# Side-chain swaps in a minibinder against a bacterial DUF302 domain-containing protein

Target sequence: MTGGSSTMAPHSDRGIIDERSRHSVEQTVQSLTALLHAKGVTLFALVDHSGEAAKIGMTMPPTKLLIFGNPKAGTPLMLAAPSVAIDLPLKILVWEDARGRTWLSYNSPAYLQERHGVPQALLPNIAVVETLARAAGE

Starting binder sequence: MSEFEELTENQRELGEFLRKNPENIDHIAKLLAKVYRADGDDVSEEEVKERLKEIVRQVKRYLKDAEAAQ

Backbone model:
């Protein structure tokens, strides 16, 4: 049986990278926000999923989604690969698992590249999400 | 013209966060130095820490000047 590995899908079926954080969700979000500001990146939104649940009397572990970017990075991506706009701005989920461990999760740059046909020269515009997630977890 | 008005909006937000949370300055400098080095910037953690402290000083000066003008 010659099963050629299909290269039409990303290497990971989920396309998500999970990074461990050494800190709480709250501190990780504070660090990530500070890094975004220092890099001149706009934080467009913080979606506080666990906080929204609490507003209606429901409990879930701390779970916050940061949505961020800048037009200098995003515009060339969308011009070269218009469908990538469905996955922009970039975003990082900071969340606590059932064992109390804190994670940062994001769409892998390889997944986004394969999904939308992003040119190799523009990968640095996406790869910044990985750099920020790794740093914010330290 | 105040030094605060020369800061970018992002620098003002960072400076205000660190002014309110000075215990975080060392940690943020460490993280940020790693990010700058990943970008190819040859910067030490100590240099980044001094840059952050300067931003905080500029924010403090702006707030002091604004109070004096009331």
């Amino acid at each position: 049986m010659t099963g050629g590995s299909s290269t039409m899908a990303p290497h990971s079926d989920r396309g998500i990278i999970d990074e461990r954080s050494r800190h709480s969700v709250e501190q990780t979000v504070q660090s990530l926000t500070a890094l975004l500001h220092a890099k001149g990146v706009t934080l467009f939104a913080l979606v506080d999923h666990s906080g929204e649940a609490a507003k209606i009397g429901m409990t879930m572990p701390p779970t916050k989604l940061l949505i961020f970017g800048n037009p200098k990075a995003g515009t060339p991506l969308m011009l070269a690969a218009p469908s990538v706009a469905i996955d922009l701005p970039l975003k990082i989920l900071v969340w606590e698992d059932a064992r109390g461990r804190t994670w940062l999760s994001y769409n892998s740059p390889a997944y986004l590249q394969e999904r939308h046909g992003v040119p190799q020269a523009l990968l640095p515009n996406i790869a910044v999400v990985e750099t920020l997630a790794r740093a914010a977890g330290e | 013209m105040s030094e605060f008005e020369e800061l970018t909006e992002n620098q003002r937000e960072l400076g205000e966060f660190l002014r309110k949370n000075p215990e975080n300055i060392d940690h943020i400098a460490k993280l940020l130095a790693k990010v700058y080095r990943a970008d190819g910037d040859d910067v030490s953690e100590e240099e980044v820490k001094e840059r952050l402290k300067e931003i905080v000083r500029q924010v403090k000066r702006y707030l002091k000047d604004a109070e004096a003008a009331q």

All structures and effects on binding reported here were computed, and none was measured.

## L14->K + I28->V + D39->R

When L14->K + I28->V + D39->R was modeled, the complex was strongly destabilized relative to the parent, the best design so far and here the starting one. Binder L14 in helix 1 had rested on target A34 and A38, while in helix 2, I28 met target S31 and A34, and D39 formed a salt bridge with target K39. The candidate had no reliable placement. Burying a lysine or setting arginine against a positive charge could each have been responsible.

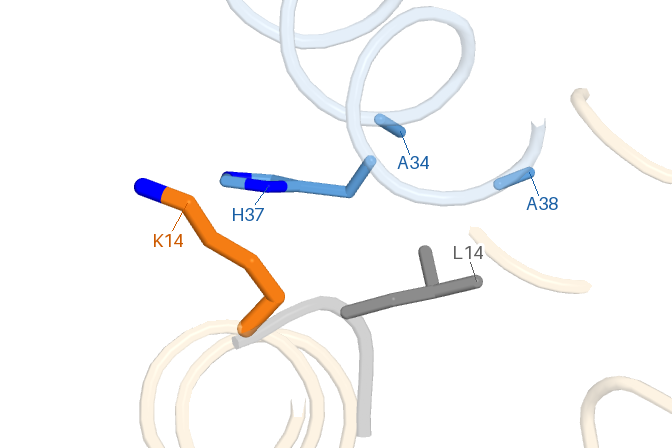
L14->K overlaid on the parent's pose near target A34, H37 and A38, with the old side chain gray, the new one orange and target residues blue. Dashes in these pictures mark polar contacts in a single prediction; the discussion ignores those that don't recur across predictions.

## D39->A

Of the parent and the D39->A candidate, the better predicted binder was the parent. Alanine made no lasting contact in place of the salt bridge to target K39, and binder Y36 also lost touch with that lysine. The acid probably both paired with the charge and held the flexible side chain beside Y36.

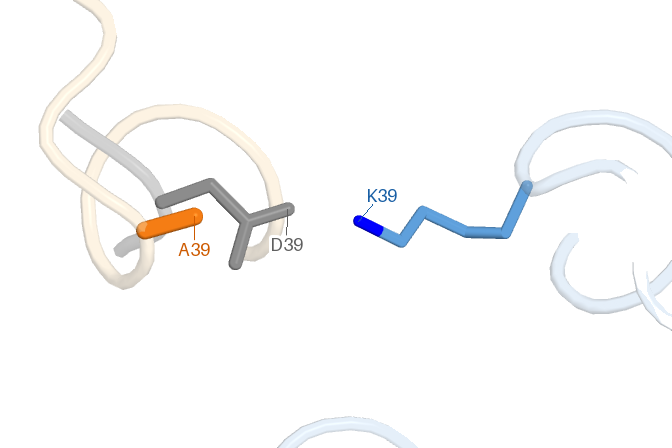
D39->A with target K39.

## N24->I + H27->M

For predicted binding, N24->I + H27->M was highly detrimental. Both binder residues lay in helix 2, where N24 had only grazed target Q30, and H27 had brushed target H23, S31 and E138. Such light contacts did not explain why the candidate could not be placed with confidence, although this edge of the site may suit polar groups better than hydrophobic ones.

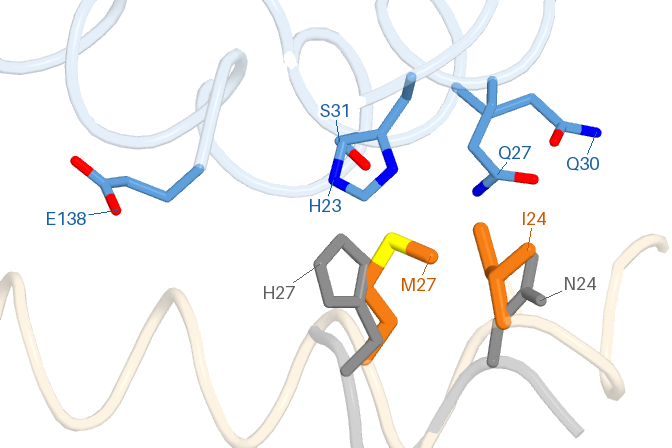
N24->I + H27->M among target H23, Q27, Q30, S31 and E138.

## N10->T + L32->H + Y36->E

The N10->T + L32->H + Y36->E candidate was predicted to be a much worse binder. In helix 1, binder N10 had hydrogen-bonded to target H37 and the backbone of G40. In helix 2, L32 had covered target L35 and A38, and Y36 had leaned on target K39. No dependable pose emerged. Threonine may have been too short for those bonds, or histidine too polar for that hydrophobic patch.

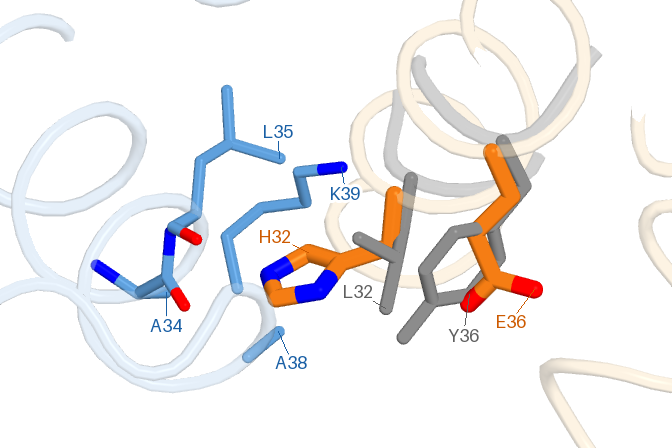
L32->H + Y36->E overlaid on the parent's pose beside target A34, L35, A38 and K39.

## L14->V + K34->H

For L14->V + K34->H, binding was expected to be far weaker than the parent's, and the pose was uncertain. Valine shortened the binder side chain that had reached target A34 and A38. Histidine, usually uncharged, replaced the helix 2 lysine that had formed a salt bridge with target E138. Either loss could plausibly have loosened the complex.

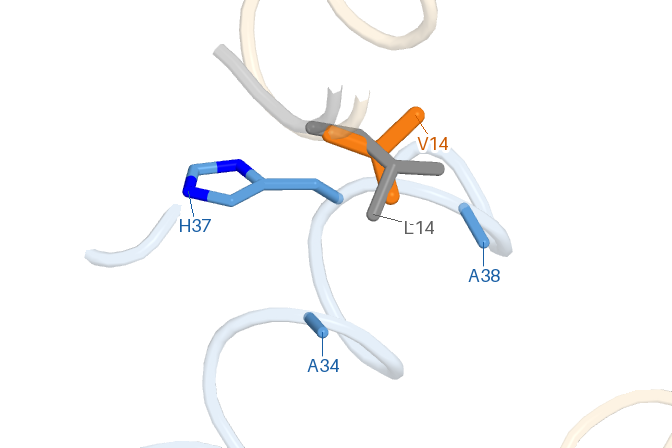
L14->V near target A34, H37 and A38.

## I28->V + L32->V

Introduced into the binder, I28->V + L32->V was a major setback for predicted binding. Binder V28 only skimmed target S31 and A34, whereas V32 kept the leucine's contacts with target L35 and A38 and added A34. Binder K34 and Y36 gained contact with target E138 and A38, respectively.

Binder N10, however, lost its hydrogen bond to target H37 and its packing against H37 and G40, touching target L43 instead. The shorter side chains appeared to let the binder settle differently, at the expense of helix 1.

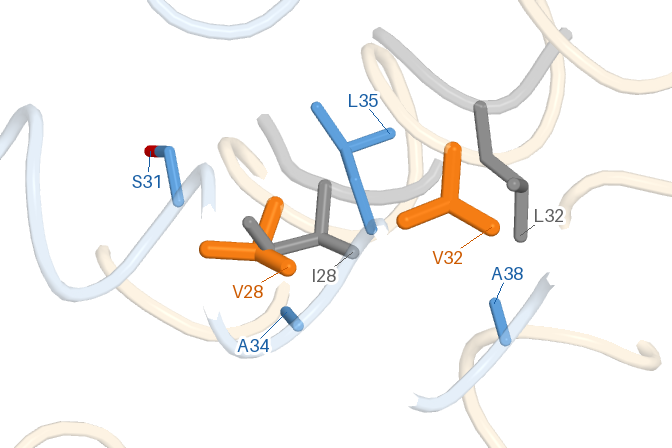
I28->V + L32->V facing target S31, A34, L35 and A38.

## E13->L

Modeling E13->L stabilized the complex, and this candidate became the parent. The old and new side chains in binder helix 1 both lay against target H37, so the gain came without a new partner. Leucine probably offered the histidine ring a better nonpolar surface and avoided the cost of partly burying a charge.

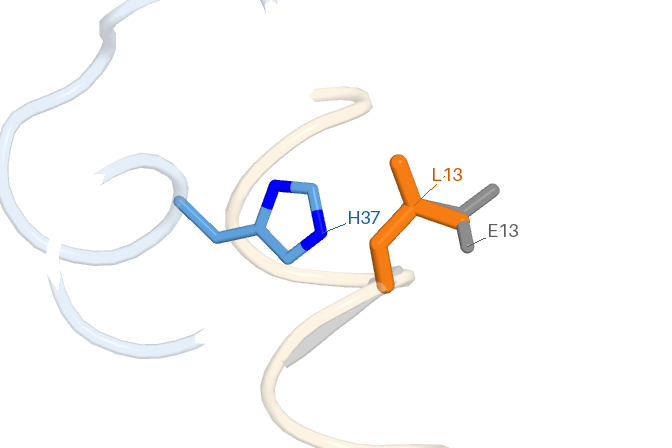
E13->L beside target H37.

## L14->I + I28->F

Between the new parent and L14->I + I28->F, the predictions favored the parent by a wide margin. The original binder residues had both touched target A34, and the candidate lacked a credible pose. Since both swaps stayed hydrophobic, shape was the likelier problem: isoleucine branches closer to the backbone than leucine, and phenylalanine may have been too bulky against target S31 and A34.

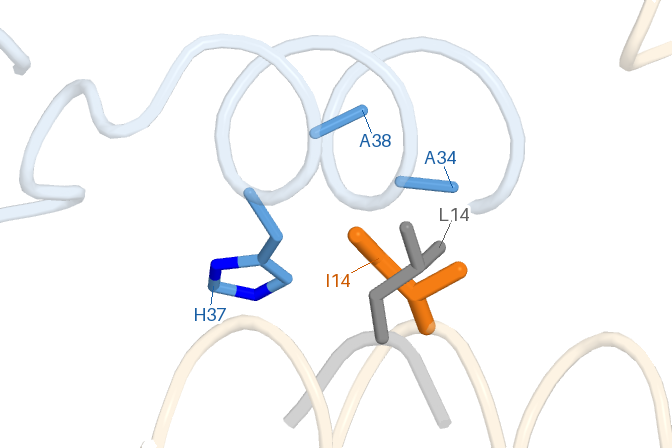
L14->I with target A34, H37 and A38.

## F17->I + I28->M + L31->Y

As far as modeled binding went, F17->I + I28->M + L31->Y was very damaging. Binder F17 in helix 1 had contacted target Q30 and A34, I28 had met target S31 and A34, and L31 in helix 2 had touched target L35 and E138. The candidate's position was unresolved. Tyrosine might have crowded the space filled by leucine, but the swaps could not be judged separately.

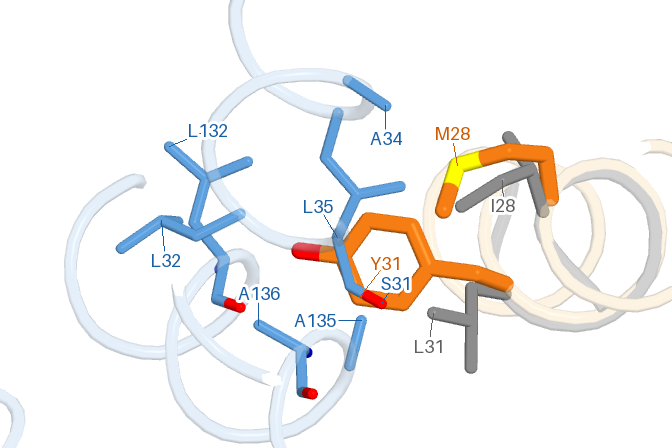
I28->M + L31->Y superposed on the parent's pose near target S31, A34, L35 and A135.

## N10->T + F17->V + L32->W

N10->T + F17->V + L32->W probably made a far poorer binder, according to the prediction, and gave no trustworthy pose. The binder lost the amide that had bonded to target H37 and G40, along with the ring over target Q30 and A34. Tryptophan also had to fit where leucine had met target L35 and A38, so both gaps and crowding were possible.

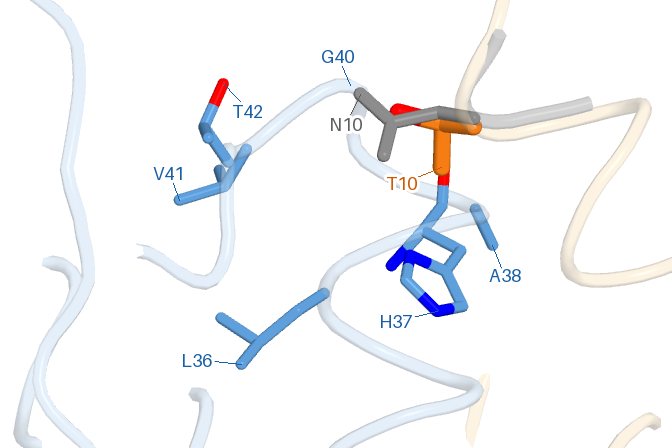
N10->T superposed on the parent's pose near target H37, G40 and V41.

## Y36->F

With Y36->F alone, expected binding fell far below the parent's, and the binder could no longer be positioned reliably. The swap removed only a hydroxyl from the ring that had lain against target K39. A polar group may have mattered beside that charge, but the tyrosine had shown no hydrogen bond to it, so the contacts left the size of the effect unexplained.

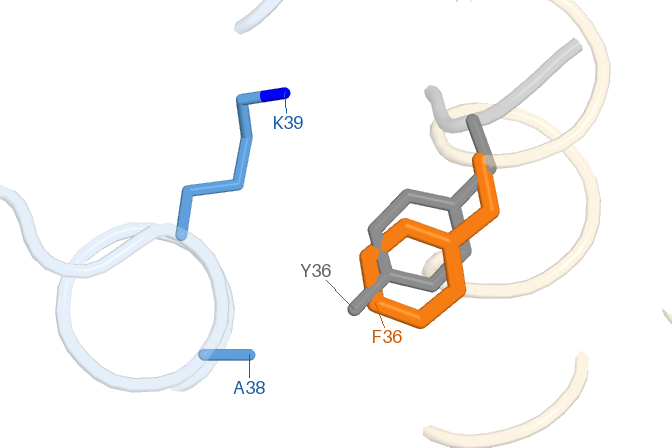
Y36->F next to target A38 and K39.

## N24->S + H27->Q + V35->Y

In this binder, N24->S + H27->Q + V35->Y was a severe setback for computed binding and left the pose in doubt. The swaps at binder positions 24 and 27 kept lightly contacting residues polar. The larger change was in the compact V35 of helix 2, which had fitted against target K39 and T131. A tyrosine there may have pushed the surfaces apart, though it was not tested alone.

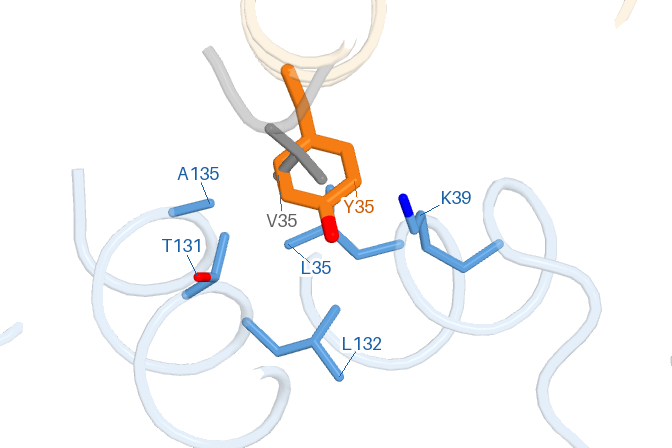
V35->Y amid target L35, K39, T131, L132 and A135.

## F17->H + L31->F + L32->N

Once F17->H + L31->F + L32->N was modeled, the complex was greatly destabilized, with no convincing arrangement of the chains. Polar residues replaced binder F17 and L32, which had covered target A34 and A38, respectively, and a rigid ring replaced binder L31 beside target L35. Poorer coverage of this largely nonpolar helix face was a reasonable explanation.

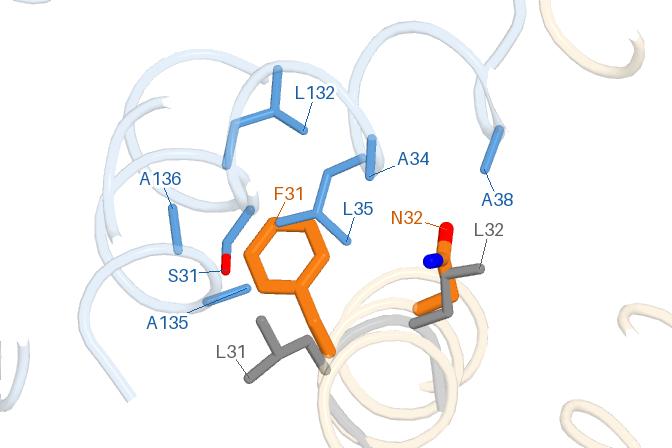
L31->F + L32->N laid onto the parent's pose near target A34, L35, A38 and A135.

## Y36->N + D39->E

Of the parent and the Y36->N + D39->E candidate, the candidate was the better predicted binder, and both swaps were carried forward. Binder N36 hydrogen-bonded to target K39, which tyrosine had merely touched, and the longer E39 preserved the salt bridge. Binder L32 also gained contact with target K39, as did binder K34 with target E138. An amide and an acid together seemed to suit the lysine's charged tip, although neither swap could be credited alone.

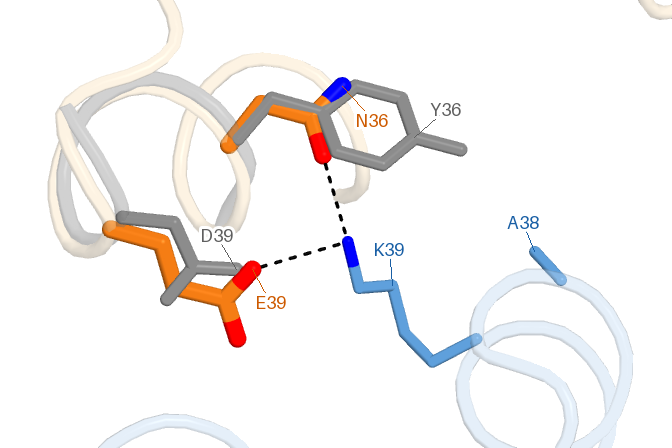
Y36->N + D39->E with target A38 and K39.

## F17->M + K49->R + R51->W

For predicted binding, F17->M + K49->R + R51->W was beneficial, and the candidate became the next parent. Binder M17 retained target Q30 and A34 and reached T33 as well. In helix 3, W51 settled against target A38, where arginine had made no persistent contact, while position 49 stayed out of the interface. Binder N10 lost its hydrogen bond to the backbone of target G40. Added packing from the flexible methionine, the broad tryptophan or both presumably outweighed that loss.

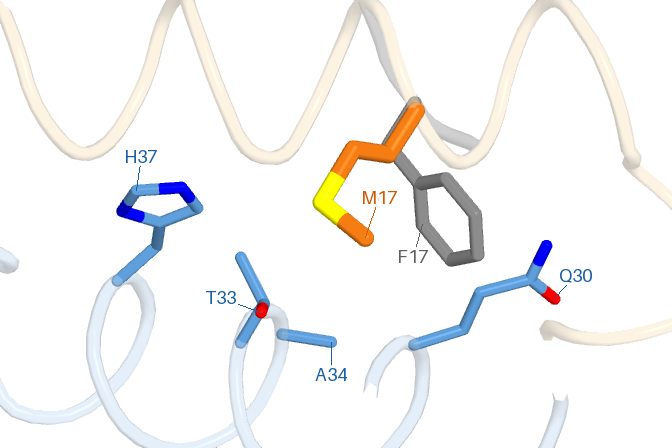
F17->M near target Q30, T33, A34 and H37.

## L14->F + M17->I + L32->E

The prediction marked L14->F + M17->I + L32->E as probably a much weaker binder, without a well-defined pose. Binder L32 had by then spanned target L35, A38 and K39, and glutamate risked burying a charge despite the nearby lysine. Phenylalanine and isoleucine also reshaped the helix 1 surface that had fitted around target A34.

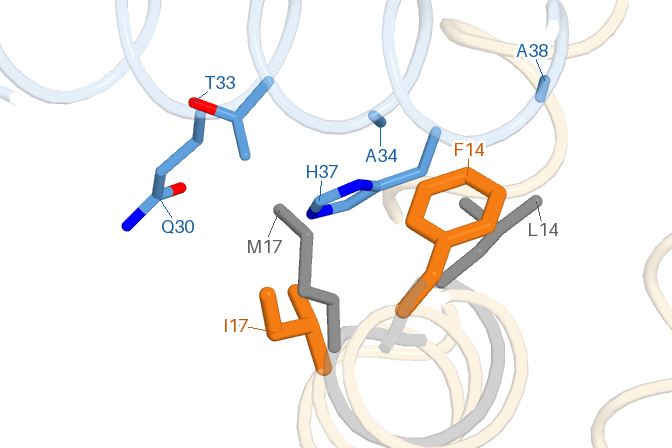
L14->F + M17->I laid onto the parent's pose beside target Q30, T33, A34, H37 and A38.

## E6->R

For the E6->R candidate, binding was expected to be on par with the parent's, and the parent was retained. Neither residue at this binder loop position made sustained contact with the target, which probably explained why reversing the charge mattered so little.

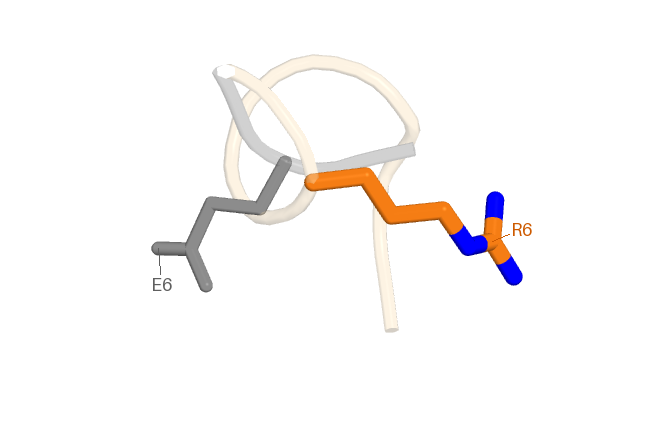
E6->R, with no target residue close enough to be drawn.

## L13->Q + L14->A + A38->I

Introducing L13->Q + L14->A + A38->I set predicted binding back sharply. Binder Q13 stayed against target H37 and added a hydrogen bond to it, and I38 in helix 2 pressed on target T131, which alanine had only grazed. Binder A14, however, touched target H37 in place of A34 and A38. The new contacts apparently could not repay the loss of leucine packing in helix 1.

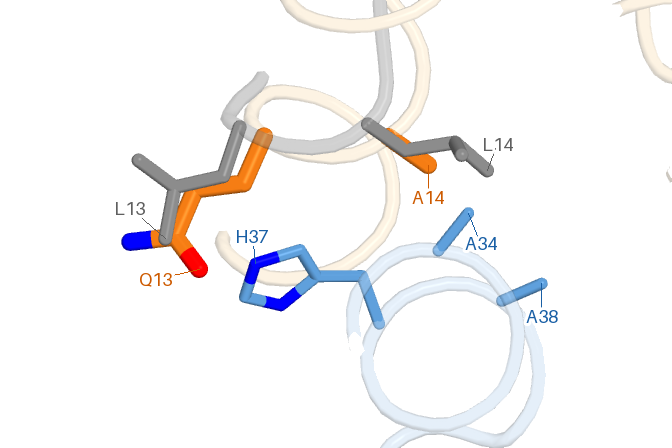
L13->Q + L14->A facing target A34, H37 and A38.

## The resulting design

The best design carried E13->L + F17->M + Y36->N + D39->E + K49->R + R51->W. It was predicted to bind far better than the starting design, and its interface was modeled with confidence.

Final binder sequence: MSEFEELTENQRLLGEMLRKNPENIDHIAKLLAKVNRAEGDDVSEEEVREWLKEIVRQVKRYLKDAEAAQ

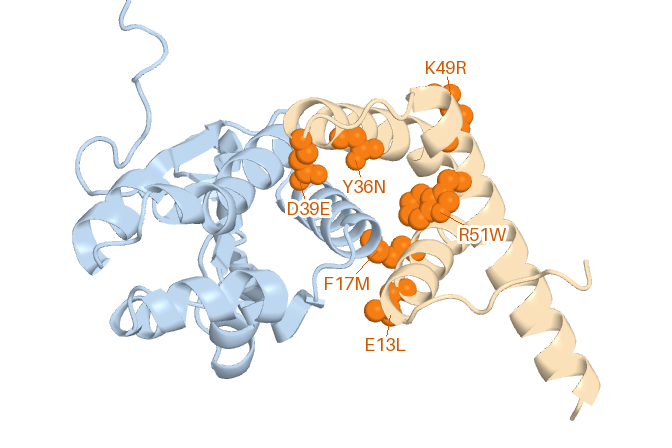
The whole final complex, with the target pale blue, the binder pale orange and side chains that differ from the start as orange spheres.

## What the target wants from a binder

The predictions favored close hydrophobic coverage of the target helix bearing A34, L35 and A38. Binder L14, I28, L31, L32 and V35 supplied this core, extended by M17 and W51, while leucine was preferred to glutamate at position 13 against target H37.

Around the core, the favored design used polar partners. Binder N10 hydrogen-bonded to target H37, and binder H27 and K34 engaged the backbone and the charge of target E138, respectively. Target K39 was best served by an amide at binder position 36 together with an acid at 39.

The clearest things to avoid, by these predictions, were removing that acid and placing phenylalanine at binder position 36. Every candidate that shrank, enlarged, reshaped or added polarity to the five aliphatic core residues also fared much worse. Those swaps always came in combination, so they supported preserving the core as a whole more firmly than any rule for a single position.